The starting design was a nanobody modelled against a Bet v I/Major latex protein domain-containing protein from Basidiomycota, with its CDR3 reaching among the target's helices and strands. No experiments were involved: all structures and binding effects were computed predictions.

Target sequence: MHFDLGYTSPINPAGAEPKLSVSQVWKGLVQKCRAPQAFVPAISECEILSEDDNGLKRMVTFQAGFGPPAGKVEEHITFQHELRADFLMVGKGSQISNIITPGSGESDLYLTYTFSFNEPTIEPGTPEAEAKLKQYTEQAKGVVPRSVDEIRDMVKQGKI

Starting nanobody: EVQLLESGGGEVQPGGSLRLSCAASGFTFSFYIMSWYRQAPGKQREWVSTISPDGITYYAESVKGRFTISRDNAKNTLYLQMSSLRAEDTAVYYCAAHFLFDDMAEDFSYWGQGTLVTVKP

Co-folded model of the target and the binder:
Amino acid sequence: MHFDLGYTSPINPAGAEPKLSVSQVWKGLVQKCRAPQAFVPAISECEILSEDDNGLKRMVTFQAGFGPPAGKVEEHITFQHELRADFLMVGKGSQISNIITPGSGESDLYLTYTFSFNEPTIEPGTPEAEAKLKQYTEQAKGVVPRSVDEIRDMVKQGKI
Amino acid sequence: EVQLLESGGGEVQPGGSLRLSCAASGFTFSFYIMSWYRQAPGKQREWVSTISPDGITYYAESVKGRFTISRDNAKNTLYLQMSSLRAEDTAVYYCAAHFLFDDMAEDFSYWGQGTLVTVKP
């Protein structure tokens, strides 16, 4: 079955310092696309297979105990500059989007992730399907605010 | 609020033993892959051990046979039993909970603040 979900976090909630611009958030997202192993401990290695202004293809190698049984995932990433990054996971065909949108003011910015997980071995309406949806829902709510916090930390550290 | 609180660090003689604990709250512990990492002064953070939600364990070669990772899902607690400790095991040890969506490369982790282990020369 497919699991389709999303979550939105404010980029600049009350009390957040420093305030982030669209350009800073975009630079953070792109840097994480190019070298995810520097940010994601579950990733041991990333090889850029191809790259141009419109995106990149990469091979991600996982640490033991993480990722698919083969331990590697090929990913195709498409960029719409300062708006969104779209990820296609070759194999299962799962898709993720990272989307930056403005609200009503200059620093009123939002980061939205959308997820389309393809789980062909999970039957709809089973306890397994219910448990997986609960897990994905909880983890989506966690990952988006963490991504904002990591990008803010990169700015604090002068990395972007 | 998510918290990972490590404890059990301290000073020990070479060949000694310590047991680290990591108390977790603010998330459904049984949904996460749990790991220990360590960072010695002036070095990059290094992976030590991982345990799956159902108890399958993985170890870095440098600690295999000396360290044992375990978890108690009912108590929301991760453990690391360290034995035959060496000077090179001196580091701050971190607990991590991983948001690993199968095949997703944009995984994130919750991190603890760390507990210091010092093995005297």

Numbering runs sequentially along each chain, not by an antibody scheme. In CDR1, T28 and Y32 hydrogen-bonded to target E138, on a helix that also supported binder F31. In CDR3, F101 nestled among target F115, F117, Y136, Q139 and V143, while binder M104 lay against target M89 and I96. Binder I33, T50 and H98 gathered around F66 in a target loop.

The first design carried D103Y, replacing a CDR3 aspartate that touched target V73 and M89. Predicted affinity was essentially unchanged, so the start remained the incumbent, the best design so far. The tyrosine met target F62, F66, G67 and P68 instead, apparently an even trade of surfaces.

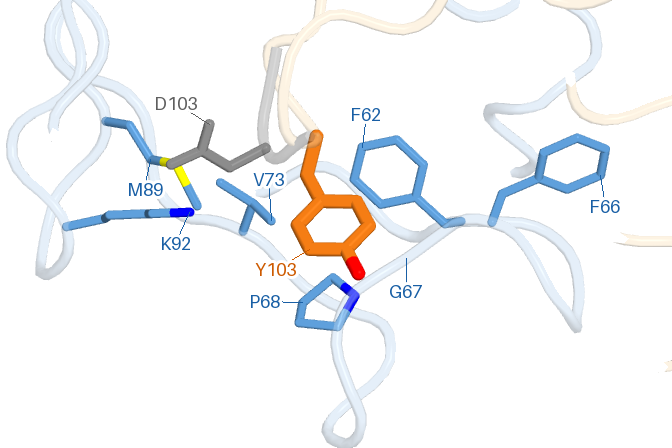
D103Y, with the old side chain gray, the new one orange, and target residues including F62, F66, V73 and M89 blue. Only one of the repeated predictions is pictured each time, with dashes for its possible hydrogen bonds; only those that persist from model to model count as bonds in the text.

F99R replaced a CDR3 phenylalanine resting on target helix residues G142 and V143. The result was a predicted loss. Arginine contacted target Q139, the nanobody shifted, and its Y32 lost the hydrogen bond to target E138. A charged side chain probably suited the nonpolar patch poorly.

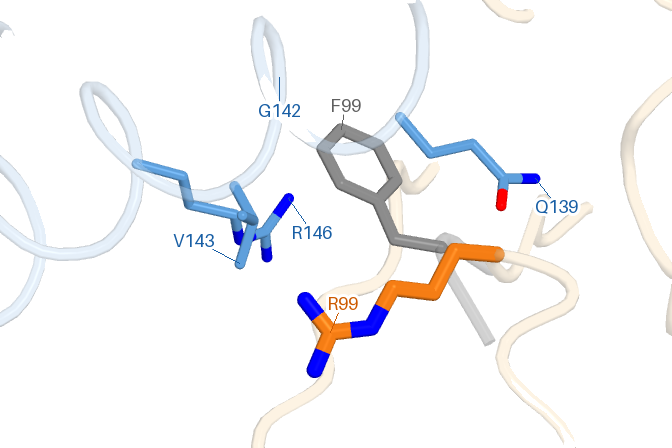
F99R with target Q139, G142, V143 and R146.

Y32M exchanged the tyrosine that bonded to target E138 and leaned on Q139. Predicted affinity was lower. Methionine found no lasting contact, and binder F31 lost its backbone hydrogen bond to target Q139, suggesting a looser hold on the helix.

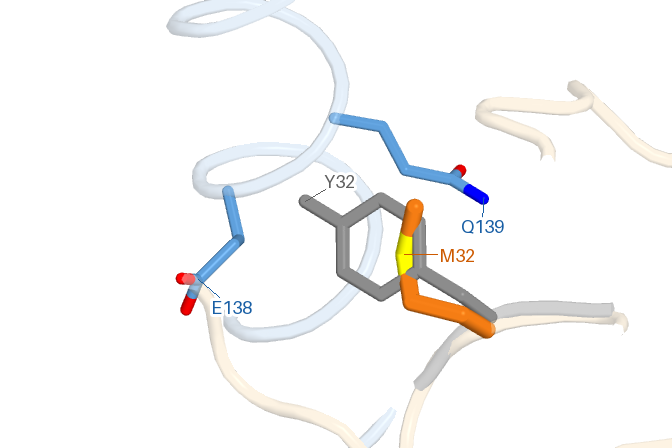
Y32M with target E138 and Q139.

F99W enlarged the ring that lay on target G142 and V143. This brought a predicted loss. Tryptophan touched target Q139 instead and the binder moved, perhaps because the double ring did not fit where phenylalanine had.

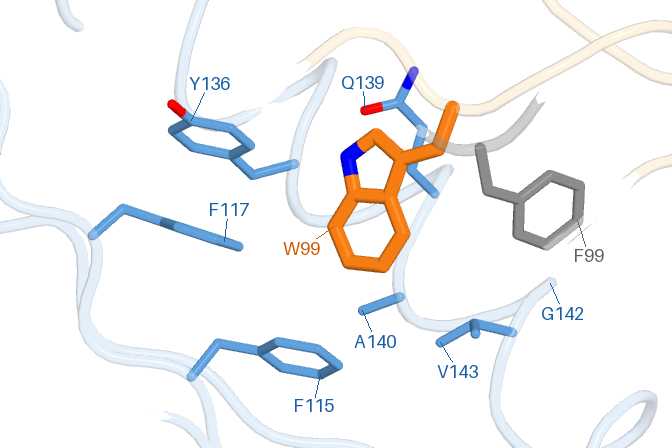
F99W with target residues including Q139, G142 and V143.

H98W changed the CDR3 histidine beside target F66. Predicted affinity fell. Tryptophan kept that contact and added target V40, P41 and A42, but touching more did not help; its bulk may have crowded the two loops.

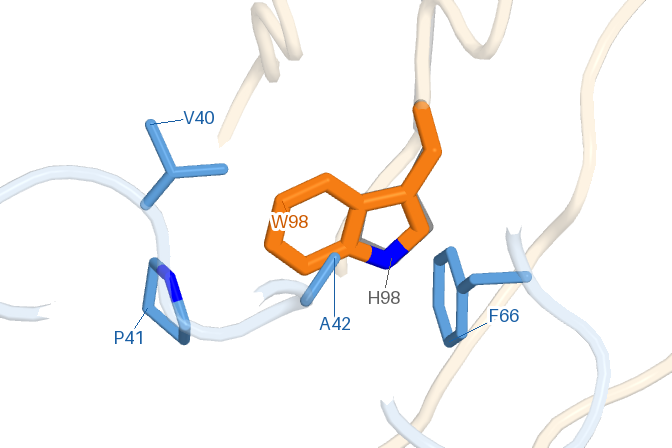
H98W with target V40, P41, A42 and F66.

F99H put a smaller, more polar ring in place of the phenylalanine on target G142 and V143. The design showed a predicted loss. Histidine reached target Q139 and V143 but not G142, and likely covered the nonpolar surface less well.

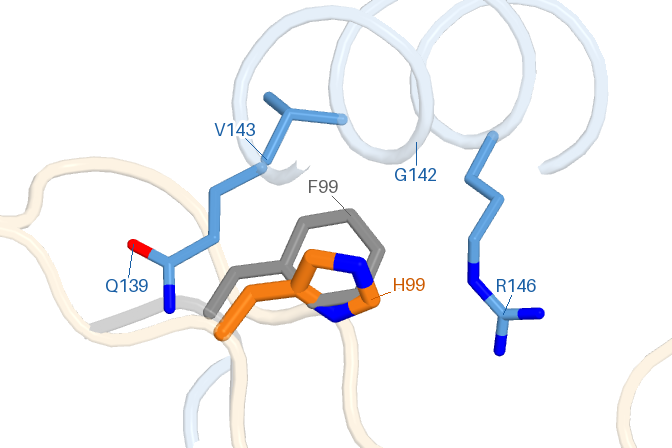
F99H with target Q139, G142, V143 and R146.

D107G removed a CDR3 aspartate that only grazed target V40. Predicted affinity was higher, and this design became the incumbent. Glycine itself merely brushed target V40 and V143, but binder L100 now met target A42, binder F101 reached target A140, and binder D102 hydrogen-bonded to target S94. Shedding the charge or freeing the backbone may have let CDR3 settle better, outweighing lost CDR1 hydrogen bonds to target E138 and Q139.

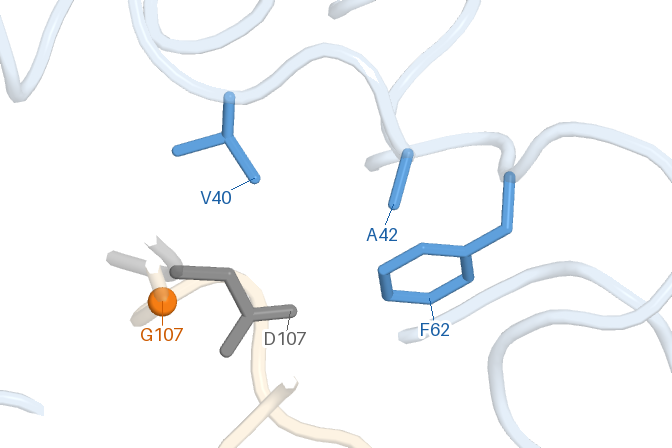
D107G with target V40, A42 and F62.

On that background, S109A removed the hydroxyl from a CDR3 serine touching target P41. A predicted gain made this the incumbent, with both substitutions carried forward. Alanine kept the contact, its backbone hydrogen-bonded to target R146, and the CDR1 bonds returned. A methyl group plausibly suited the nonpolar proline ring better.

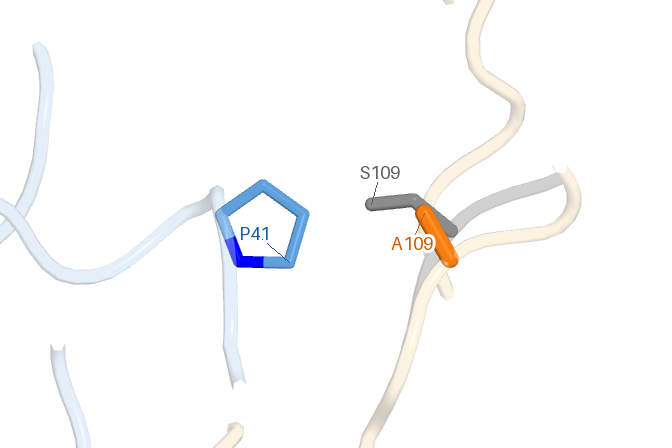
S109A with target P41.

H98R placed a long, charged side chain where histidine now touched target P41 and F66. Predicted affinity was far lower. Arginine lay against target A42 and F66, and binder E106 lost a salt bridge to target K32. Holding a charge among these nonpolar residues was probably costly.

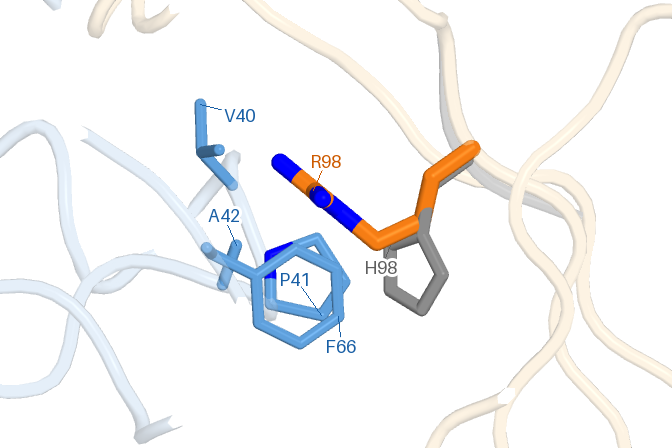
H98R with target V40, P41, A42 and F66.

In CDR2, Y58N shortened a side chain lying over target A64 and G65. Predicted affinity held level, and the incumbent stayed. Asparagine retained only target A64, suggesting that the ring's extra reach contributed little.

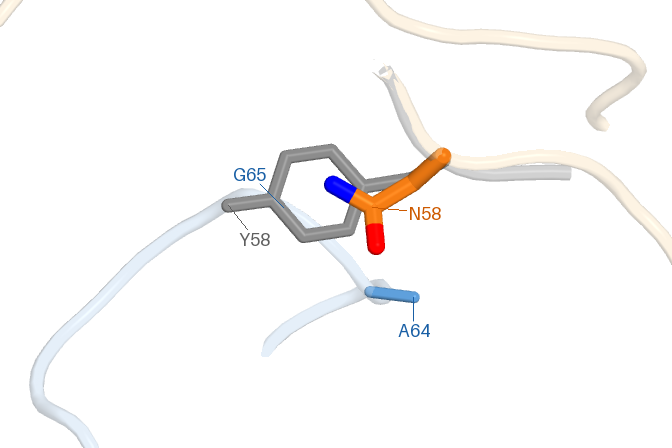
Y58N with target A64 and G65.

Y32L swapped out the tyrosine that hydrogen-bonded to target E138 and touched Q139. There was no clear predicted change, and the substitution was not kept. Leucine lost the bond but, unlike methionine in the earlier background, stayed against target Q139. The hydroxyl therefore seemed dispensable here, although new CDR3 contacts may have compensated.

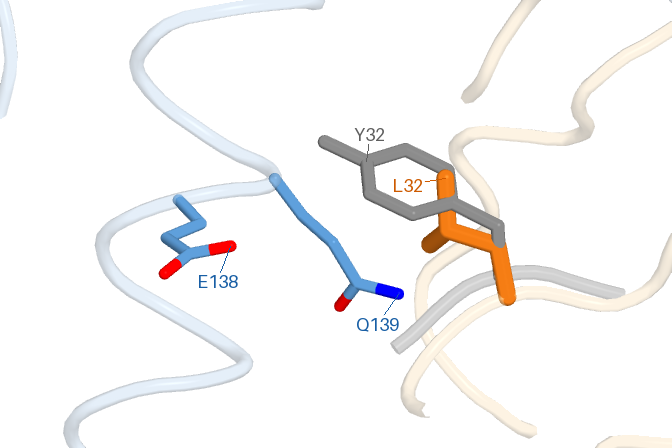
Y32L with target E138 and Q139.

H98Y introduced a larger ring at the histidine's site against target P41 and F66. A predicted loss followed. Tyrosine touched the same pair, but binder Y37 lost a hydrogen bond to the backbone of target P41, and binder F99 left target G142. The added bulk may have disturbed its neighbours.

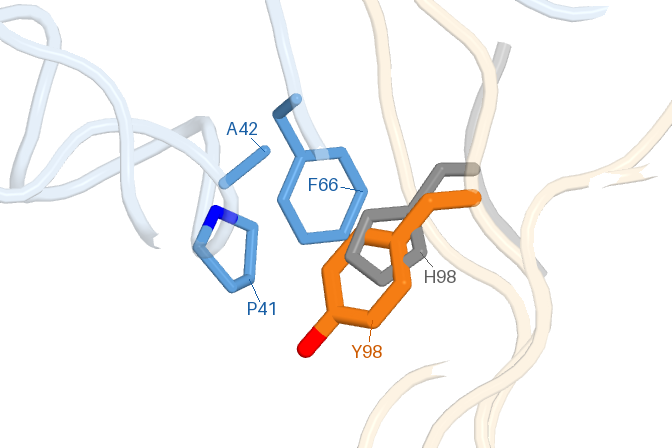
H98Y with target P41, A42 and F66.

H98I replaced the same histidine, beside target P41 and F66, with a branched hydrocarbon. Predicted affinity was about the same, leaving the incumbent in place. Isoleucine preserved both contacts, consistent with a site that accepted compact, uncharged residues without needing a ring.

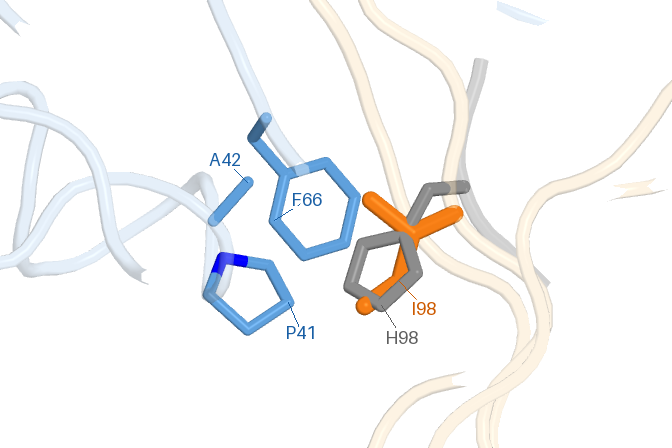
H98I with target P41, A42 and F66.

P53R altered a CDR2 proline that had no consistent contact with the target. With higher predicted affinity, this design took over as the incumbent. Arginine only skimmed target Q135, while binder F31 gained contact with target A131, binder Y32 with target Q135, and binder A105 with target V60. Other contacts were lost, so the cause was unclear and possibly indirect.

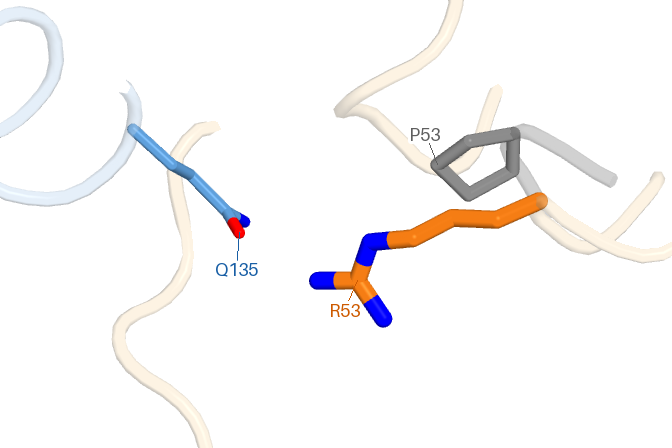
P53R with target Q135.

T28R replaced the threonine that hydrogen-bonded to target E138 through both backbone and side chain. The predicted loss was large. Although arginine might be expected to pair with glutamate, it found no stable partner, and the nanobody adopted a different orientation. Threonine's short-range bonds had probably helped fix CDR1 on the helix.

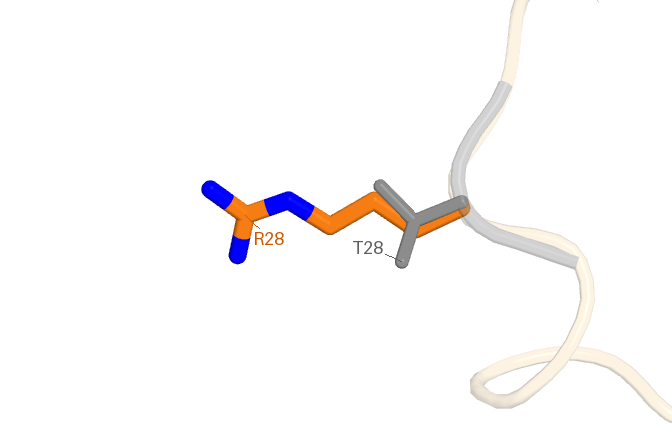
T28R, with the previous binder laid onto the new pose.

T50V exchanged a hydroxyl for a methyl on a CDR2 residue touching target F66. Predicted affinity dropped. Valine kept that contact, but binder F31 parted from target A131, and binder Y32 from target Q135 and E138. The local contacts did not explain why so similar a shape fared worse.

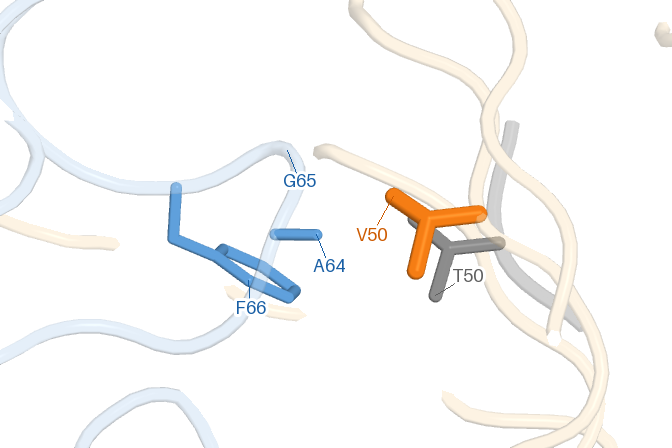
T50V with target A64, G65 and F66.

The best design overall combined P53R, D107G and S109A. Its interface was modelled with confidence, and its predicted affinity was far higher than that of the start.

Final nanobody: EVQLLESGGGEVQPGGSLRLSCAASGFTFSFYIMSWYRQAPGKQREWVSTISRDGITYYAESVKGRFTISRDNAKNTLYLQMSSLRAEDTAVYYCAAHFLFDDMAEGFAYWGQGTLVTVKP

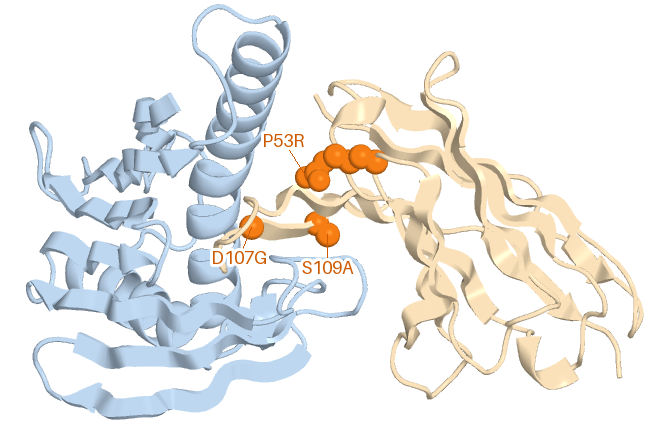
The final complex, with the target pale blue, the binder pale orange and the substituted side chains as orange spheres.

The predictions favored a binder that held the target's helix, strands and loops together. On the helix, that meant threonine at binder position 28 bonding to target E138, with binder F31 alongside and tyrosine or leucine at 32 against target Q139. Hydrophobic F101 and M104 of the binder, never varied, covered target strand residues including M89, I96, F115 and F117, while binder D102 and D103 formed salt bridges to target K132 and K92, respectively. Position 103 also tolerated tyrosine, and position 58 asparagine.

Near target P41 and F66, the predictions preferred modest side chains on the binder: histidine or isoleucine at 98, threonine at 50 and alanine at 109. Phenylalanine did best at 99, and glycine at 107 and arginine at 53 were favored despite little direct contact. The predictions argued against bulky or charged residues at 98, larger or more polar ones at 99, methionine at 32, valine at 50 and arginine at 28.